Q: The target is a TIGR04140 family protein from Thermococci: MIKEILTAIPPNELMEILKKANVNLNALIEESEPFHGMPRWKVTLEGSEEEIEKFMEVLRLARAGG

The starting binder is a nanobody: DVQLVESGGGLVQAGGSLRLSCAASGFSLRDYILYWGRQAPGKGREWVSGINGDGSAEAYAKSVKGRFTISRDNAKNTLYLQMNNLKPEDTALYYCARSDEDDPYHLYWGQGTQVTVSS

Structure prediction before any mutation:
């Protein structure tokens, strides 16, 4: 399964979140065009639906705290 | 002792390729996020690419997307940057870096390896 997301979270933080989630995924993070001076990152996740959902849940919790 | 030693730089014509290496000692690559950065003369340091410890996540700056590939070899404890389709604006001193255990925004940098791309 492949899932794409857009986020303002920079790669160093995304990689820390991936580590904390302890998921078996591949992630490609690419700098997207800034939009009105705001940096954007495209994240392409590849793995099982279960592992992708695990990451998405940790990501939601990390963003809720911040 | 934590050490990062870059190599593989040199003079290359535009359109050419180089592969940079970063030999790490004093820590295991798989435990840290690793980065490549560069600094052109008279400019500030620019982030280029990053990879997490097990190689499952890779990140690229817009300026190098599709041309540069980051990778690692756990057996050799070595980080790589494959640079293809080089342009004169890629001319810089290239550094590898490791995240700090206590502050993920503080990076430990190597000494750097010079890449010079002639037109």

How does it sit?

A: Every structure and outcome here comes from comparing computed complexes, with nothing measured. Numbering is sequential along each chain.

CDR2 and the adjoining framework run along a target strand. Binder Ser56, Glu58 and Tyr60 form backbone hydrogen bonds with the stretch containing target Ala27, Ile29 and Glu31. Binder Ile33, Asn52 and Ala57 rest against Met15 on a target helix, while binder Trp47 and Ala59 meet target Pro11. Binder Lys62 forms a salt bridge with target Glu33.

Q: Does the design with D31E, I51P and E58L improve binding?

A: No, it is a large predicted regression. In the parent, the best design so far, Asp31 has no steady contact, Ile51 grazes target Met15, and Glu58 pairs with the target strand. The variant has no reliable placement. Proline may distort CDR2, but its effect is not isolated.

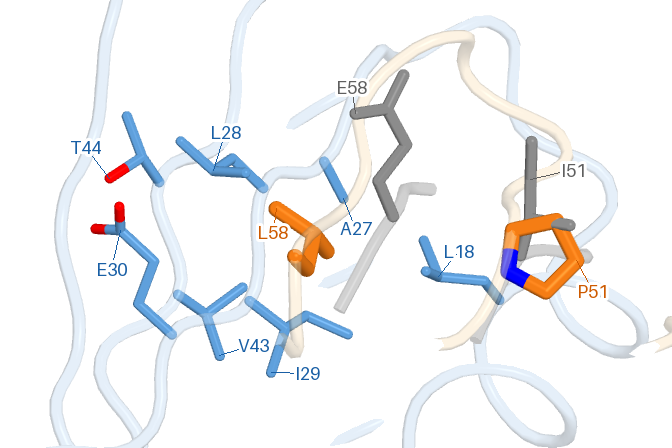
E58L and I51P are overlaid on the parent's pose near target Ala27 and Ile29, with old side chains gray, new ones orange and target residues blue. Throughout, dashed lines are the polar contacts of just the one model drawn; some don't hold up in repeat predictions, and the text doesn't count them.

Q: Is binding lost with A59V?

A: Yes, predicted binding declines. Binder Ala59 fits against target Pro11 and Ile29, and valine leaves the pose uncertain. Its branched side chain may crowd that spot.

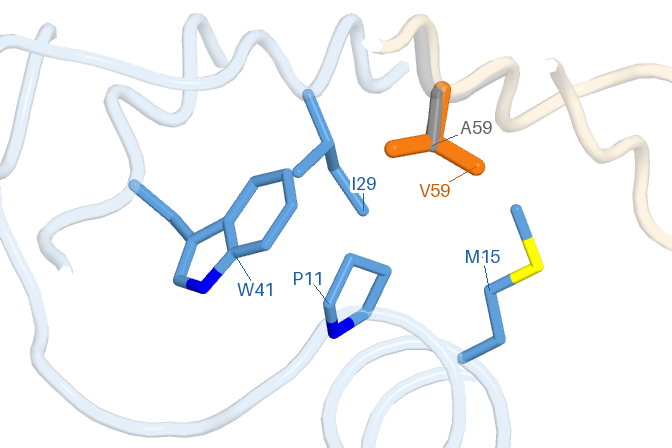
A59V is shown with target Pro11 and Ile29.

Q: Is the combination Y35L, S56T and A57K beneficial, detrimental or neutral?

A: Strongly detrimental in the prediction, with no dependable pose. The parent's Tyr35 brushes target Asn12, Ser56 bonds to target Ala27, and Ala57 touches target Met15. Lysine's charge may suit that nonpolar neighbour poorly, though any of the substitutions could contribute.

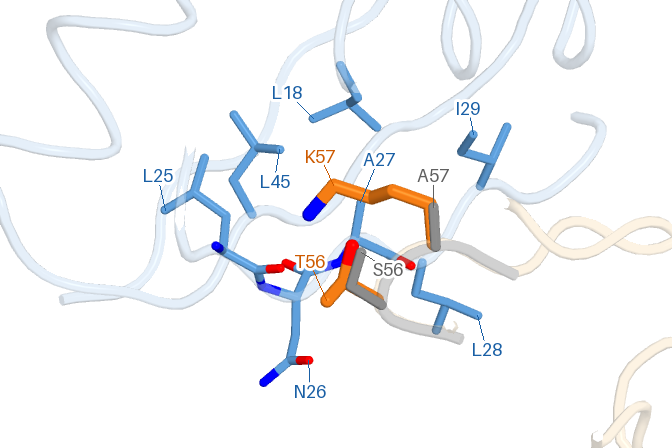
A57K and S56T are overlaid on the parent's pose near target Leu18 and Ala27.

Q: Is A59D an improvement?

A: No, predicted binding is far worse, and the placement is unclear. Aspartate probably pays a price for shedding water beside the target's nonpolar Pro11 and Ile29.

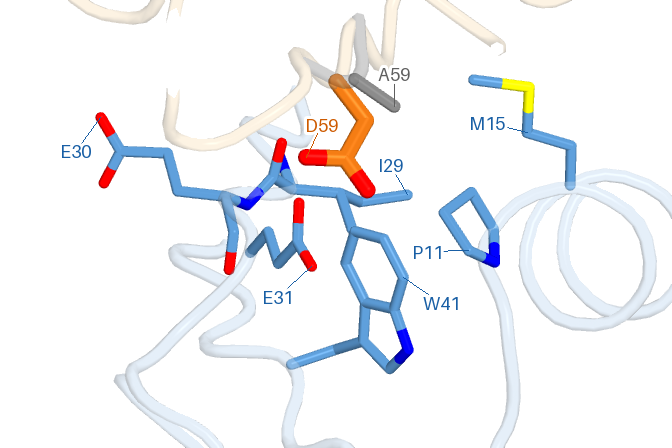
A59D is overlaid on the parent's pose near target Pro11 and Ile29.

Q: Does S56T cost binding?

A: No, predicted binding gains, and this becomes the parent. Threonine keeps serine's backbone bond to target Ala27, while binder Tyr105 loses its hydrogen bond to target Glu13. The contacts don't explain the gain, but threonine's preference for strands might.

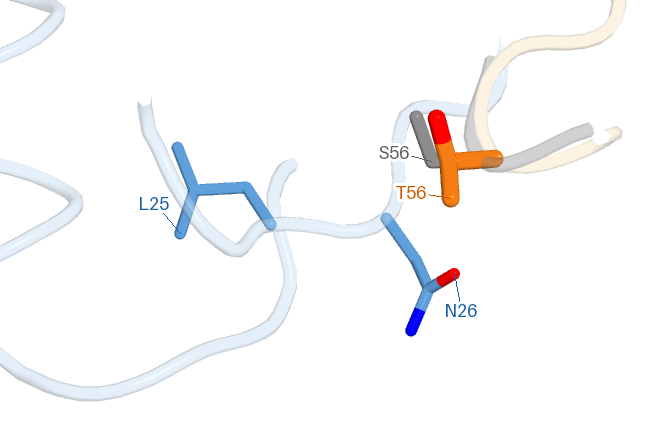
S56T is shown with target Leu25 and Asn26.

Q: Which label fits A57V with H106G?

A: Detrimental, as modelled. Binder Val57 keeps target Met15 and also reaches target Leu18, Ala27 and Ile29, while binder position 106 has no steady contact before or after. The added packing doesn't account for the decline; glycine may loosen CDR3.

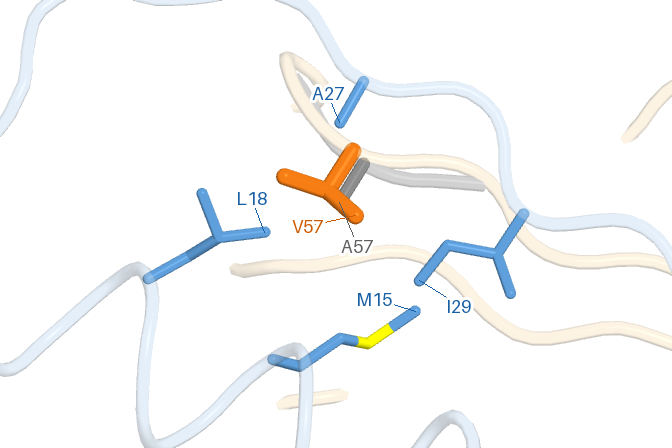
A57V is shown with target Met15, Leu18, Ala27 and Ile29.

Q: Do G50F, E58S and A59L together improve binding?

A: No, a large regression is predicted, without a credible pose. The parent's Gly50 just reaches target Met15, Glu58 pairs with the target strand, and Ala59 meets target Pro11. Enlarging both small residues may hold the surfaces apart.

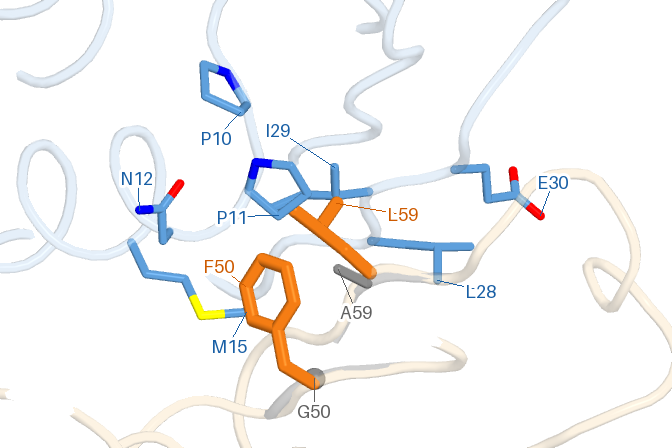
A59L and G50F are overlaid on the parent's pose near target Pro11, Met15 and Ile29.

Q: Is binding lost with Y35S and A59F?

A: Yes, it is expected to fall sharply, and the pose is unresolved. Serine removes the ring that brushes target Asn12, and phenylalanine may be too bulky for alanine's place against target Pro11 and Ile29.

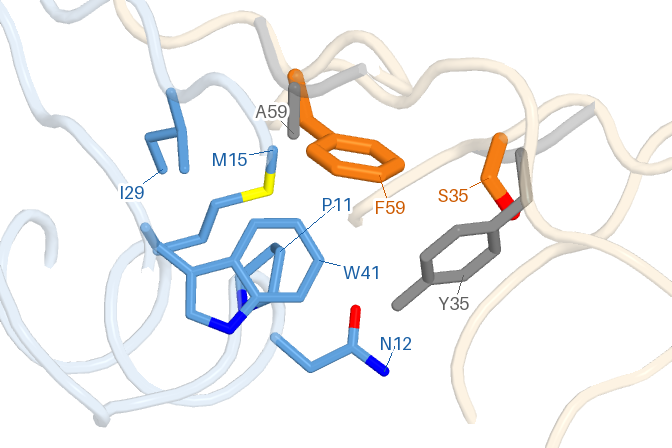
A59F and Y35S are shown with target Pro11, Asn12 and Ile29.

Q: How would you label T56G with E58D?

A: Detrimental in the prediction, and the binder shifts. Gly56 gives up the backbone bond to target Ala27. Asp58 pairs with target Leu25 and Ala27 instead of Ala27 and Ile29, and hydrogen-bonds to target Asn26. CDR1 gains helix contacts, but binder Trp47 leaves target Trp41, and binder Asn52 and Ala57 leave target Met15. Flexible glycine may let the strands slip.

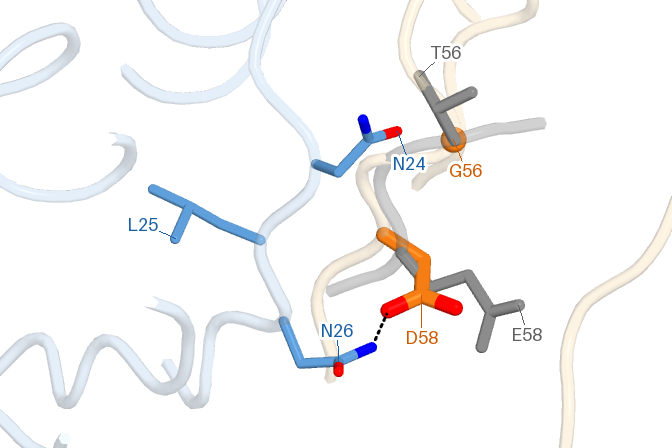
E58D and T56G are shown near target Leu25 and Asn26, with the parent overlaid on the new pose.

Q: Is the design with T56Y, A57V and A59L an improvement?

A: No, it is a predicted regression. Tyr56 keeps the backbone bond to target Ala27, Val57 adds target Leu18 and Ala27, and Leu59 still meets target Pro11 and Ile29. However, binder Tyr60 and Lys62 lose their backbone hydrogen bonds to target Glu31. Leucine may wedge that end open, outweighing new helix contacts elsewhere.

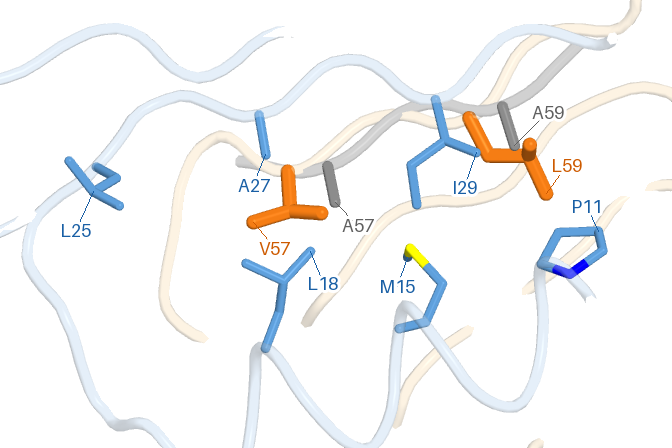
A57V and A59L are shown with target Pro11, Met15, Leu18 and Ile29.

Q: Does binding drop with S99E?

A: Yes, computed binding declines. Binder Ser99 has no steady partner, whereas glutamate lands near target Glu16. With no compensating salt bridge, the like charges probably repel at a net cost.

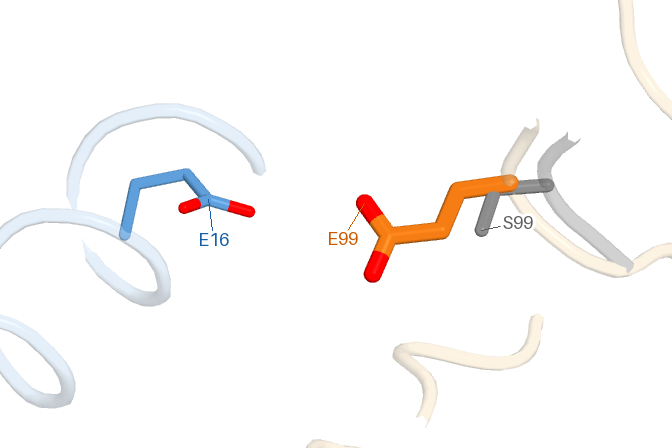
S99E is shown with target Glu16.

Q: Is T56I with A59G beneficial, detrimental or neutral?

A: Strongly detrimental, as computed, with no trustworthy placement. Isoleucine could in principle keep the backbone bond to target Ala27, but glycine removes the methyl group resting on target Pro11 and Ile29 and may slacken the binder's strand.

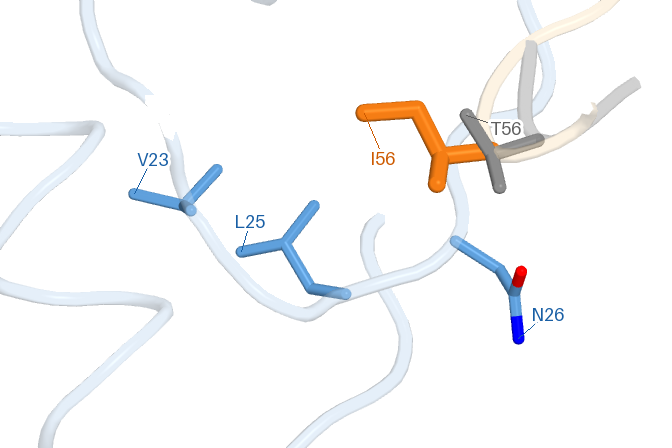
T56I is shown with target Val23, Leu25 and Asn26.

Q: Do G50V and A57Q improve binding?

A: No, the prediction is much worse, and no clear pose emerges. The parent's Gly50 and Ala57 both lie by target Met15, so added bulk at the first or polarity at the second may spoil the fit.

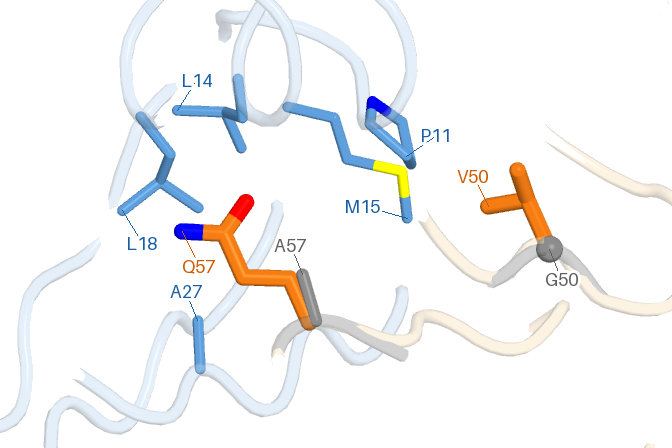
A57Q and G50V are overlaid on the parent's pose near target Met15 and Leu18.

Q: Is binding lost with D54G and A57G?

A: Yes, modelled binding falls steeply, leaving the pose in doubt. Binder Asp54 has no steady contact to lose, but Ala57 gives up its methyl group against target Met15. The glycines may also make CDR2 too mobile.

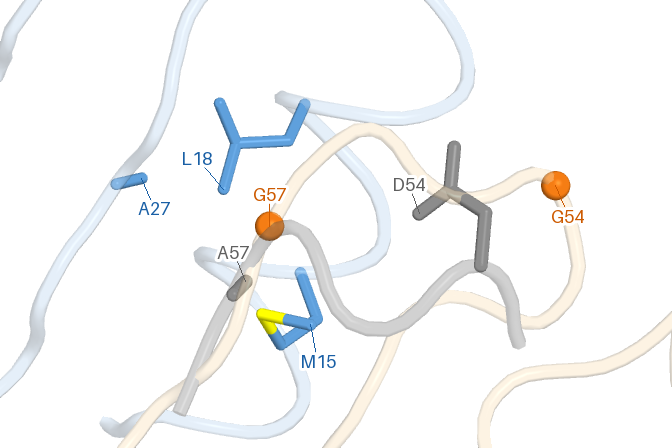
A57G and D54G are shown with target Met15, Leu18 and Ala27.

Q: Which label suits E58Y with A59K?

A: Strongly detrimental, by prediction. The parent's Glu58 pairs with the target strand, but the variant cannot be placed reliably. Lysine would bring length and charge to target Pro11 and Ile29, a plausible cause, although tyrosine may contribute.

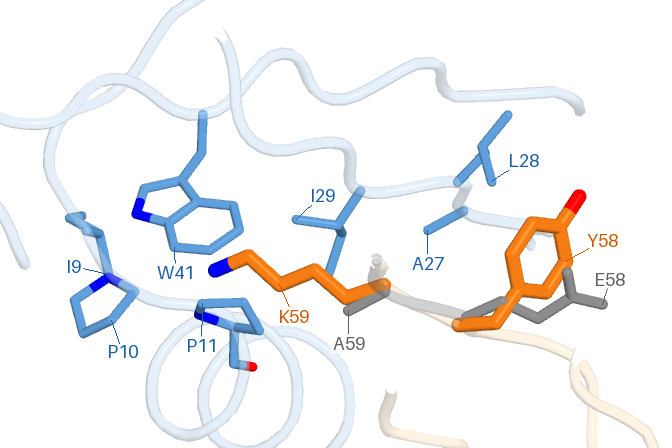
A59K and E58Y are overlaid on the parent's pose near target Pro11, Leu28 and Ile29.

Q: Does E58L with D102Y improve binding?

A: Yes, an improvement is predicted, and both pass into the new parent. Leu58 retains the backbone bonds to target Ala27 and Ile29, while binder position 102 has no steady contact either way. Leucine may suit nearby target Leu28 better than glutamate does, but the contacts don't settle which substitution helps.

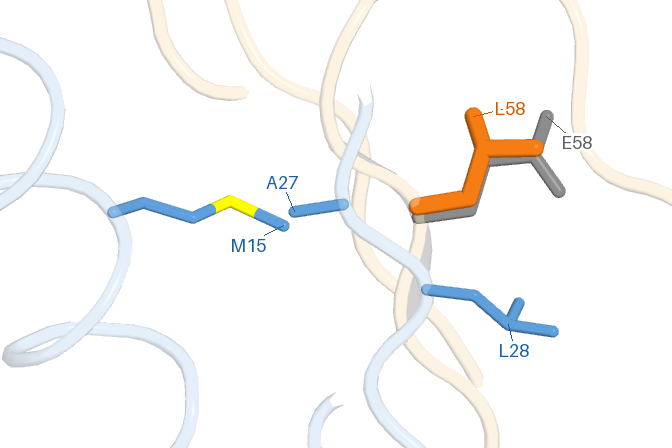
E58L is shown with target Met15, Ala27 and Leu28.

Q: Is binding lost with L29I, A57V and S99E?

A: No, predicted binding gains, and all are kept. Binder position 29 still has no steady contact. Val57 extends its packing from target Met15 to Leu18 and Ala27. Glu99 again lies near target Glu16, but now forms a salt bridge with target Lys19, which also bonds to binder Asp31's backbone. Binder Tyr105 regains its bond to target Glu13, though Ala59 loses target Pro11 and binder Lys65 loses a bond to target Glu31.

The salt bridge may offset the repulsion. Since A57V and S99E also appear in poorer designs, their value seems to depend on context.

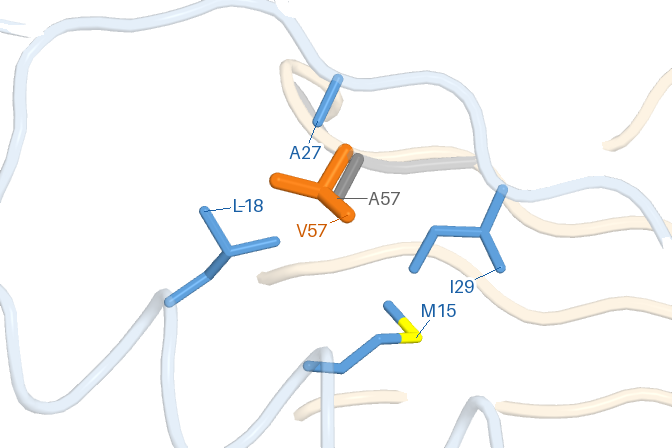
A57V is shown with target Met15, Leu18, Ala27 and Ile29.

Q: Which design is best overall?

A: The one carrying L29I, S56T, A57V, E58L, S99E and D102Y: DVQLVESGGGLVQAGGSLRLSCAASGFSIRDYILYWGRQAPGKGREWVSGINGDGTVLAYAKSVKGRFTISRDNAKNTLYLQMNNLKPEDTALYYCAREDEYDPYHLYWGQGTQVTVSS

It is predicted to bind far better than the start, with moderate confidence in its interface.

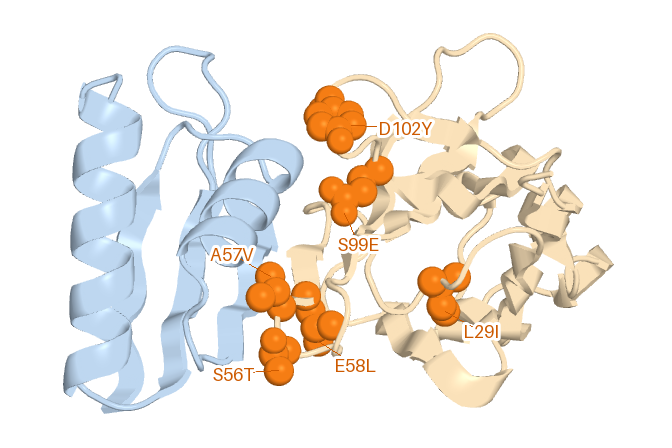
The final complex shows the target in pale blue and the binder in pale orange, with substituted side chains as orange spheres.

Q: What does this target want from a binder?

A: The predictions favor backbone pairing of binder positions 56, 58 and 60 with target Ala27, Ile29 and Glu31. Threonine at 56 helps by itself, while leucine at 58 succeeds in combination. They favor a compact nonpolar residue at 57, facing target Met15 and Leu18, and alanine at 59, against target Ile29.

Around this core, the best design retains nonpolar Ile33 on target Met15, aromatic Trp47 on target Pro11 and Trp41, Tyr60 on target Leu28, and positive Lys62 beside target Glu33.

The predictions disfavor replacing binder Ala59, and they disfavor designs with bulk at 50, long polar residues at 57, or new glycine or proline in CDR2, although those changes come only in combinations. A negative charge near target Glu16 appears acceptable when it also reaches target Lys19.